Interviewer: The binder covers a surface of strands, loops and a helix on a DUF4440 domain-containing protein from Sphingomonadales.

The target sequence is: MKGLAGIAIIVAIWSSIPGPATSAPAQDDAAKWRADLVAFADRFDRAQLAKDRAALEDMIADDLIFIDRSGARSGKEAFIEGWTRPRVHYDPVVLIDRIVVPLGADSGIVTAETTLGGISDGVRFTSRFRFADTFKRIRGRWQAVHIQVTGLPAPPAP

The starting 70-residue minibinder is: DDEDEDEVDNAAQSFLRRVGRRSPKMRKEYARFRFFMNPEDELRILLRRRDLSPEDRREAESLLRAYESA

Predicted starting complex, target first:
């Protein structure tokens, strides 16, 4: 309670409770922008693992460019169909080396490494890859506009 | 053998794309056989199907044997 000397002349009886001190506007804006994008990216990842087609339809731009681990290019429909395949169940994931790259006020890249695992038709699968998701905010809403997945080799056996 | 496994991966990916184009049902279920999964695991999943043609079953089994040799 420093500096209340000038304003805190009304010490023991009344304290003025101003709103919390604010940071510089640019630093607050950058932190909020980053937090908003990260929150969206988390929701996007959860929608993929939950096979939430309705959410994915809303979170993905109609003109999405998707480059898969084989190098093949496809779009929104193929991306959603791939995640929402029947009889697949995904494990929770851990993201490694997550990096957020601002590309301006309304765009950014979120990249990370992960090992995706699950069961499909009774068969255990795993896939290690790095992804780069490019998001754009259009009329106040984030959407994925470009997604690239690069396969990574399995770690060496001990 | 990293180069050998890369060759088998390429062959498996090509095969899985062909299977995904064989019918609307296969396209719906296997449209993106490769986009985040290893082809070897996709082949094992594919072989769980009862409606896979004998030709495709034989090719999938051959590719899995190639993985075991790589």
């Amino acid at each position: 309670m420093k500096g209340l000397a000038g304003i805190a002349i009304i010490v023991a009886i009344w304290s003025s409770i101003p709103g919390p001190a604010t940071s510089a506007p640019a630093q607050d804006d950058a932190a909020k922008w980053r937090a908003d994008l990260v929150a969206f990216a988390d929701r996007f990842d959860r929608a993929q693992l939950a096979k939430d087609r309705a959410a994915l339809e809303d979170m993905i731009a109609d003109d999405l460019i998707f480059i898969d681990r084989s190098g093949a290019r496809s779009g929104k429909e193929a991306f959603i169909e791939g995640w929402t395949r029947p009889r697949v169940h995904y494990d929770p994931v851990v993201l490694i080396d997550r990096i957020v790259v601002p590309l301006g006020a309304d765009s950014g890249i979120v990249t990370a490494e992960t090992t995706l695992g699950g069961i499909s038709d009774g068969v255990r699968f795993t896939s290690r890859f790095r992804f780069a998701d490019t998001f754009k905010r259009i009329r106040g809403r984030w959407q994925a506009v470009h997604i690239q997945v690069t396969g990574l080799p399995a770690p060496p056996a001990p | 053998d990293d180069e050998d496994e890369d060759e088998v991966d390429n062959a498996a990916q090509s095969f899985l794309r062909r299977v995904g184009r064989r019918s609307p049902k296969m396209r719906k279920e296997y449209a993106r056989f490769r986009f985040f999964m290893n082809p070897e695991d996709e082949l094992r999943i594919l072989l769980r199907r009862r409606d896979l043609s004998p030709e495709d079953r034989r090719e999938a089994e051959s590719l899995l044997r190639a993985y075991e040799s790589a």

How do they meet?

Designer: A binder loop sets Phe35 and Phe36 against a largely aromatic patch, while the binder's third helix covers target residues between Ser120 and Thr126. All structures and binding outcomes here are computed, with no measurements behind them.

Interviewer: That design is our first parent. Its Phe35 contacts target Phe66, Phe79 and Gly82, and its Ile45 meets target Ser120, Asp121 and Val123. Does mutating phenylalanine 35 to histidine and isoleucine 45 to serine weaken the interaction?

Designer: Yes, predicted binding is far weaker, with no reliable placement. Both sites lose hydrophobic surface, so either could be responsible.

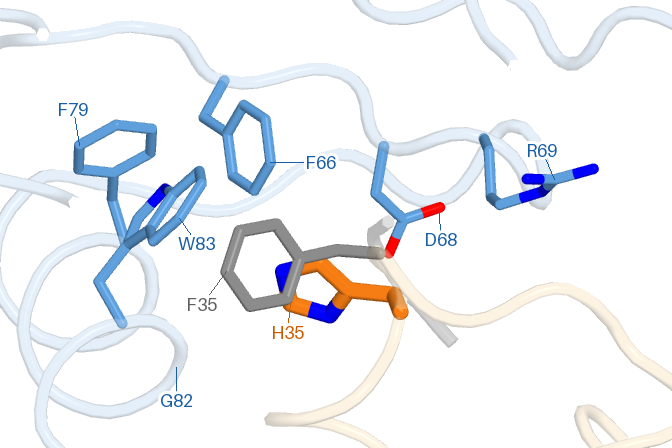
Phenylalanine 35 to histidine near target Phe66 and Phe79, with the old side chain gray, the new orange and target residues blue. The close-ups each come from a single predicted structure, whose polar contacts are dashed; some don't hold up in repeat predictions, and the text doesn't count them.

Interviewer: Binder Tyr30 grazes target Arg87, and Asn38 hydrogen-bonds to the target's Thr126 backbone. Is binding impaired by tyrosine 30 to glutamate with asparagine 38 to phenylalanine?

Designer: Yes, severely, in the prediction. No clear pose emerges. Phenylalanine's side chain cannot hydrogen-bond, though losing the tyrosine may also matter.

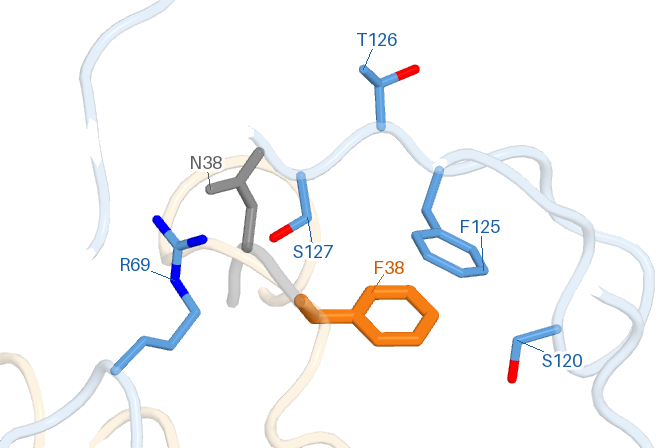
Asparagine 38 to phenylalanine near target Phe125 and Thr126.

Interviewer: Binder Phe33 brushes target Arg85, while Phe36 nestles against target Trp83, Tyr90, Leu116 and Phe129. State how phenylalanine 33 to tryptophan, phenylalanine 35 to glutamine and phenylalanine 36 to asparagine alter the interaction.

Designer: The modelled interaction is greatly diminished, and its geometry uncertain. Two polar replacements together may leave the aromatic patch poorly covered.

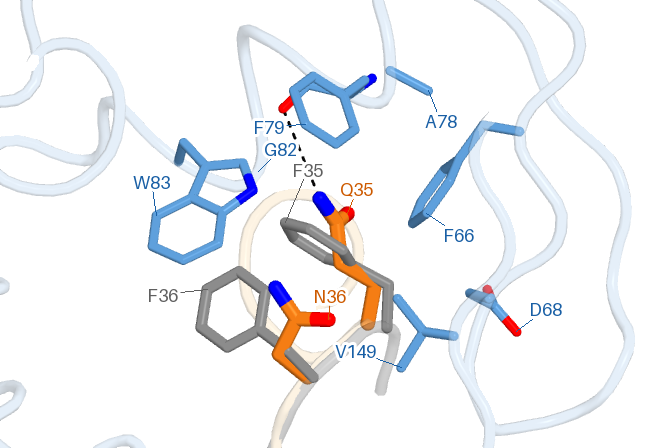
Phenylalanine 35 to glutamine and phenylalanine 36 to asparagine near target Phe66 and Trp83.

Interviewer: Binder Arg34 only skims target Arg69. Do phenylalanine 33 to tryptophan, arginine 34 to tryptophan and phenylalanine 36 to histidine weaken the interaction?

Designer: Yes, it is predicted to weaken, without a dependable pose. Histidine may be too polar for that pocket, but the tryptophans confound the comparison.

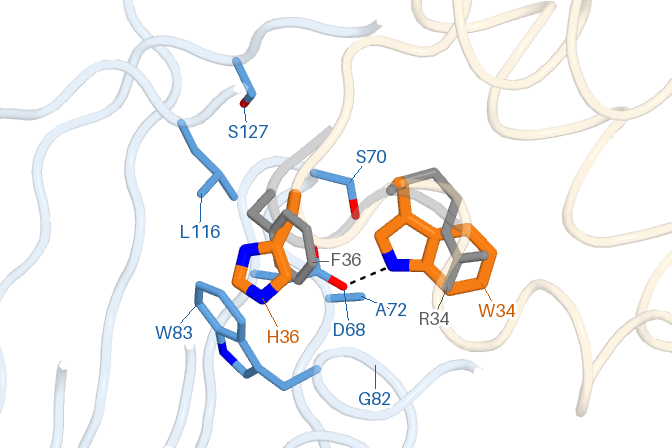
Phenylalanine 36 to histidine and arginine 34 to tryptophan near target Trp83 and Ser70.

Interviewer: Binder Arg17 has no lasting target contact. Is binding impaired by arginine 17 to lysine with isoleucine 45 to lysine?

Designer: Yes, expected binding falls sharply, and the placement is unreliable. A charge at 45 may suit target Val123 poorly.

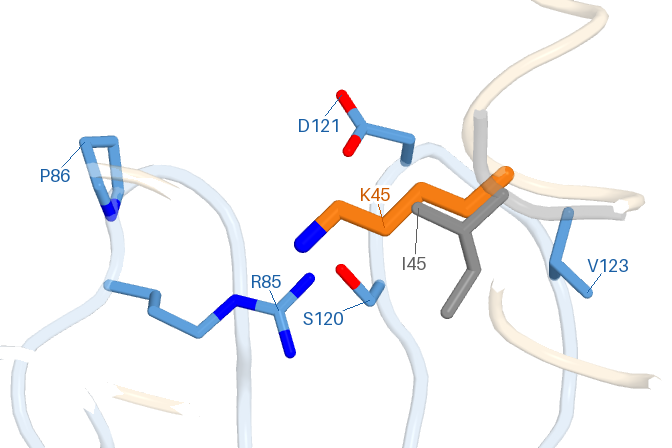
Isoleucine 45 to lysine, overlaid on the parent's pose, near target Asp121 and Val123.

Interviewer: Binder Glu42 forms a salt bridge with target Arg85, and Arg49 sits near the similarly charged target Arg87. State the effect of glutamate 42 to tryptophan, isoleucine 45 to tyrosine and arginine 49 to glutamate.

Designer: The computed interaction is much diminished, with no convincing pose. Sacrificing the salt bridge and adding two bulky rings may outweigh any relief of charge repulsion.

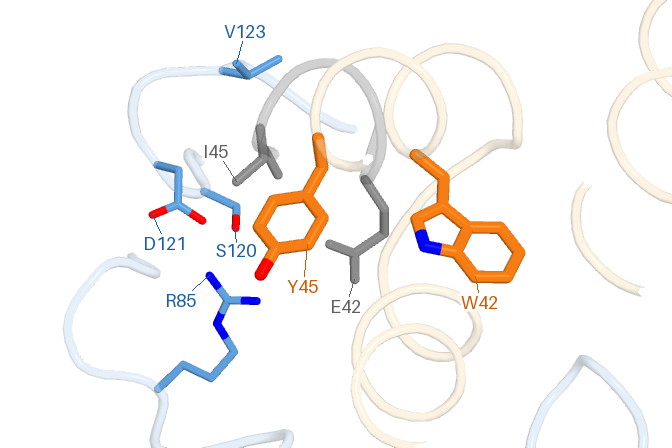
Isoleucine 45 to tyrosine and glutamate 42 to tryptophan near target Arg85 and Val123.

Interviewer: Back in the pocket by target Trp83, does phenylalanine 36 to aspartate alone weaken the interaction?

Designer: Yes, predicted binding weakens and the pose becomes uncertain. This candidate isolates position 36, where burying a charge among hydrophobic side chains is probably costly.

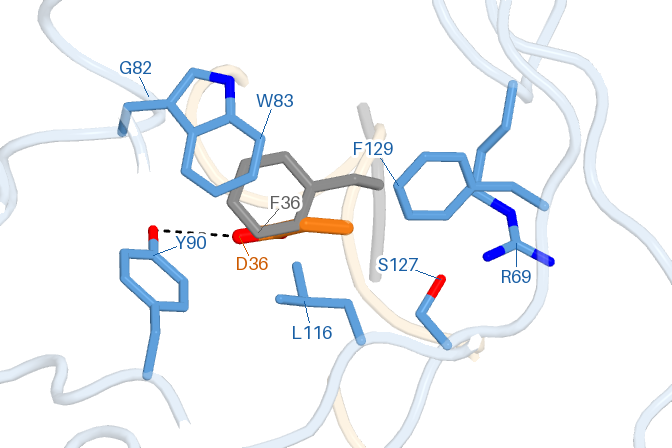
Phenylalanine 36 to aspartate near target Trp83, Leu116 and Phe129.

Interviewer: Binder Arg44 lightly touches target Val123. Is binding impaired by arginine 17 to leucine with arginine 44 to isoleucine?

Designer: Yes, the model has it impaired, with no settled placement. Such sparse original contacts don't explain why.

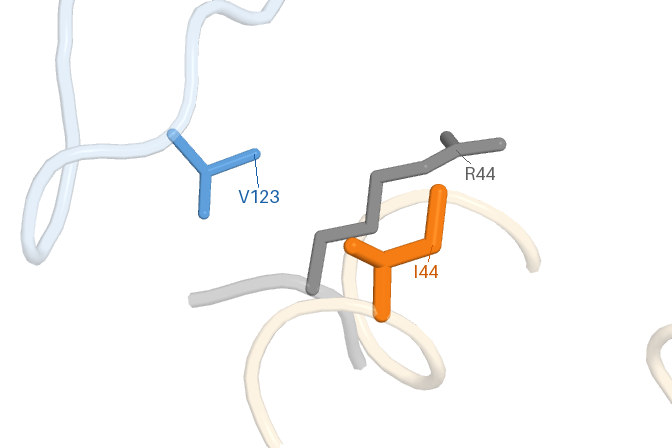
Arginine 44 to isoleucine near target Val123.

Interviewer: State how asparagine 38 to arginine, at the hydrogen bond to target Thr126, alters the interaction.

Designer: The predicted interaction is enhanced, and this candidate becomes the parent. Arginine keeps that bond to the target backbone. Its reach may suit the site, though the contacts reveal no clear reason for the gain.

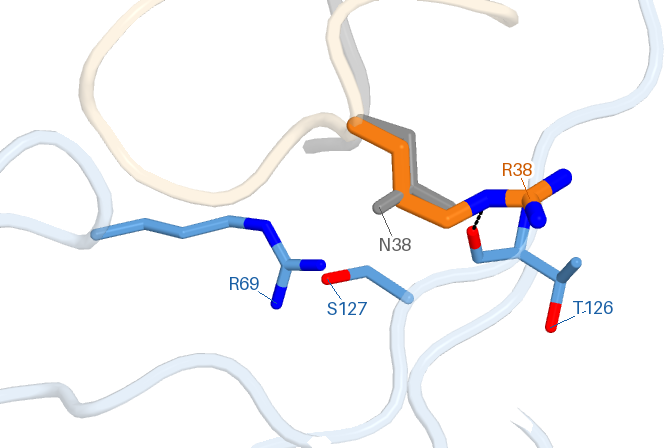
Asparagine 38 to arginine near target Thr126 and Ser127.

Interviewer: Binder Asp41 touches target Phe125 and bonds to the Thr126 backbone, while Arg48 rests on target Val123. Do aspartate 41 to glutamate and arginine 48 to phenylalanine weaken the interaction?

Designer: Yes, markedly, by prediction, leaving no trustworthy pose. Glutamate's extra length could misplace the hydrogen bond, but the change at 48 may contribute.

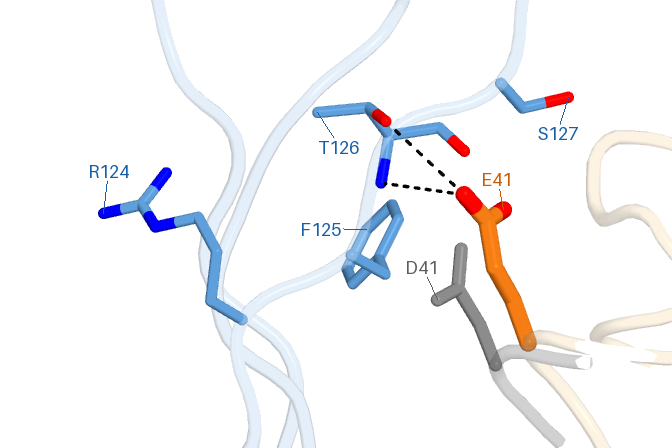
Aspartate 41 to glutamate near target Phe125 and Thr126.

Interviewer: Binder residues 38 and 41 both bond to target Thr126. Is binding impaired by arginine 38 to tyrosine, aspartate 41 to leucine and arginine 44 to asparagine?

Designer: Yes, modelled binding is heavily impaired, with no clear placement. Disturbing both hydrogen-bond partners is a plausible cause.

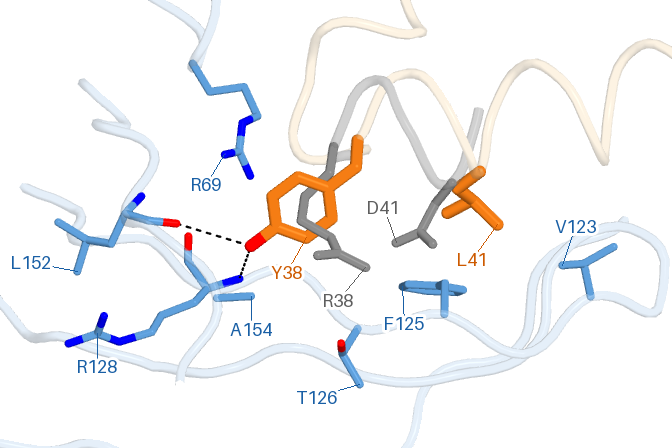
Arginine 38 to tyrosine and aspartate 41 to leucine near target Phe125 and Thr126.

Interviewer: In this parent, Arg32 pairs with target Glu81 but lies near the positive target Arg85. Binder Phe35 contacts target Phe66, Phe79, Gly82 and Trp83. State the effect of arginine 32 to glycine with phenylalanine 35 to glutamine.

Designer: The interaction is predicted to be enhanced, and both mutations carry forward. Gly32 makes a backbone hydrogen bond to target Arg85, perhaps helped by the removal of repulsion. Gln35 lies against target Phe66 and Asp68, keeps the backbone bond to Arg69 and adds a bond to the Ala78 backbone. Its earlier loss may therefore reflect the accompanying mutations.

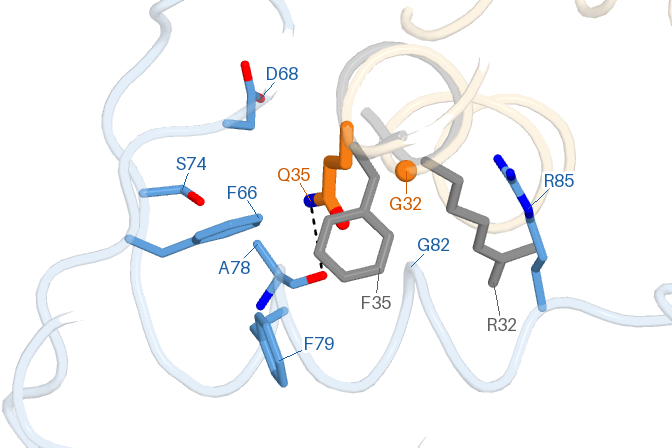
Phenylalanine 35 to glutamine and arginine 32 to glycine near target Phe66, Ala78 and Arg85.

Interviewer: Binder Ile45 now contacts target Ser120 and Val123, and Arg34 grazes the target around Arg69. Do arginine 34 to methionine and isoleucine 45 to valine weaken the interaction?

Designer: No, the computed interaction tightens, giving a new parent. Both sites keep their contacts, valine preserving a branched hydrophobic surface. Binder Arg17 gains a hydrogen bond to target Ser70, while Asp41 loses its bond to target Thr126. The source of the gain is unclear.

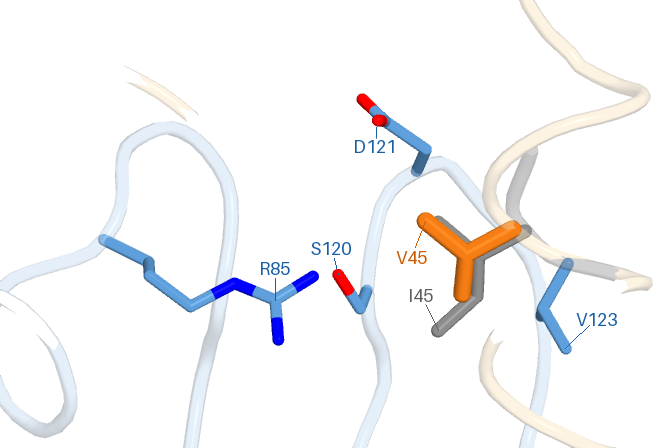
Isoleucine 45 to valine near target Ser120 and Val123.

Interviewer: Binder Tyr30 now brushes target Arg85, and Gln35 bonds to target Ala78. Is binding impaired by tyrosine 30 to phenylalanine with glutamine 35 to methionine?

Designer: Yes, expected binding is impaired, so the parent stays. Phe30 has no stable target contact. Met35 touches target Ala78 but loses the hydrogen bond, suggesting that packing alone may not replace it.

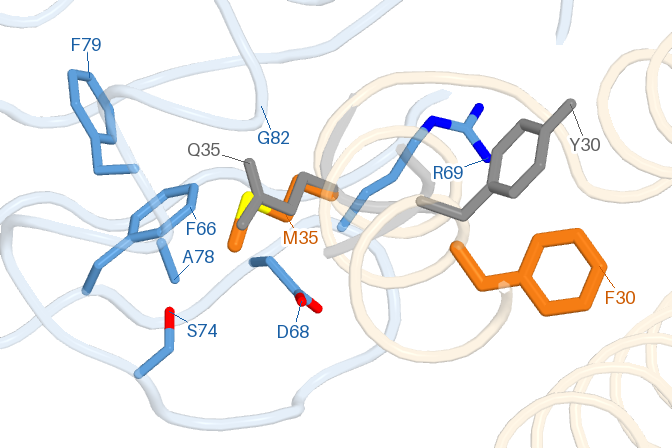
Glutamine 35 to methionine and tyrosine 30 to phenylalanine, with target Phe66, Asp68 and Ala78.

Interviewer: Binder Asp1 has no steady partner, Ala31 skims target Glu81, and Phe36 contacts target Phe66, Phe79, Trp83, Phe129 and Val149. State the effect of aspartate 1 to serine, alanine 31 to glycine and phenylalanine 36 to leucine.

Designer: The modelled interaction is enhanced, and all three enter the parent. Leu36 sits against target Trp83 and Leu116, retaining its backbone bond to Ser127. Ser1 stays free, and Gly31 makes only light contacts. Binder Tyr30 now packs against target Arg85 and bonds to it through its backbone, and Asp41 regains target Thr126. A smaller hydrophobe and a flexible glycine may let the loop settle better.

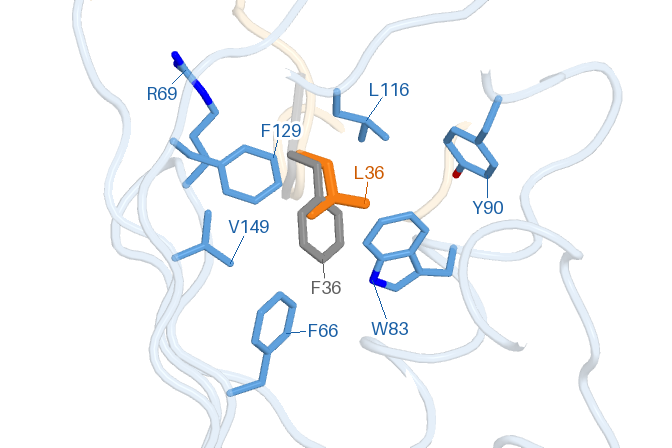
Phenylalanine 36 to leucine near target Trp83 and Leu116.

Interviewer: With binder Tyr30 on target Arg85 and Leu36 by target Trp83, do tyrosine 30 to isoleucine and leucine 36 to phenylalanine weaken the interaction?

Designer: Yes, predicted binding is far weaker. Ile30 loses target Arg85, while Phe36 contacts target Phe66, Phe79, Trp83 and Val149 but not Leu116. Since phenylalanine served in earlier parents, I suspect the lost tyrosine, though neither mutation is isolated.

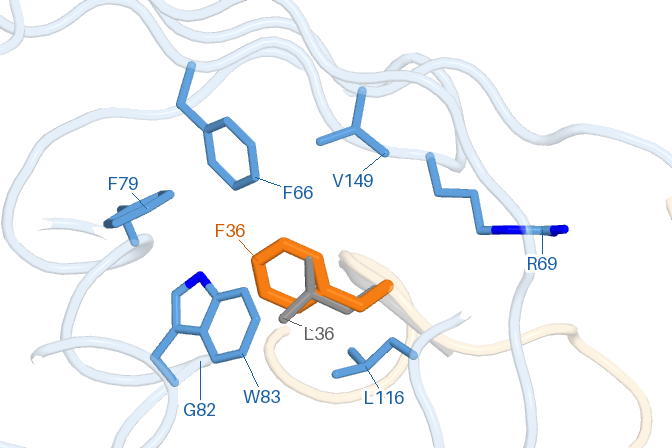
Leucine 36 to phenylalanine near target Phe66, Trp83 and Leu116.

Interviewer: Which design comes out best overall?

Designer: The parent carrying Leu36, with a confidently modelled interface and far better predicted binding than the start.

Its sequence is: SDEDEDEVDNAAQSFLRRVGRRSPKMRKEYGGFMQLMRPEDELRVLLRRRDLSPEDRREAESLLRAYESA

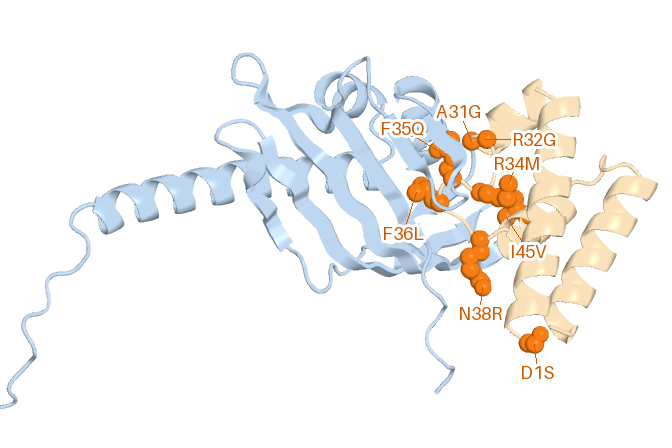
The final complex, with the target pale blue, the binder pale orange and side chains that differ from the start as orange spheres.

Interviewer: What does this target want from a binder?

Designer: The predictions favor a hydrophobic residue at 36, such as leucine, against target Trp83, and a compact branched one at 45 against target Val123. Around these they favor hydrogen bonds to the target backbone, from binder Gln35 to Ala78 and from Arg38 and Asp41 to Thr126. Binder Tyr30 and Glu42 engage target Arg85, Glu29 pairs with target Arg87, and glycines suit 31 and 32.

They disfavor polar or charged residues at 36 and 45, aromatic rings at 38 and 45, and replacing Tyr30 or Asp41. Most of those lessons come from combined mutations; only aspartate at 36 and arginine at 38 stand alone.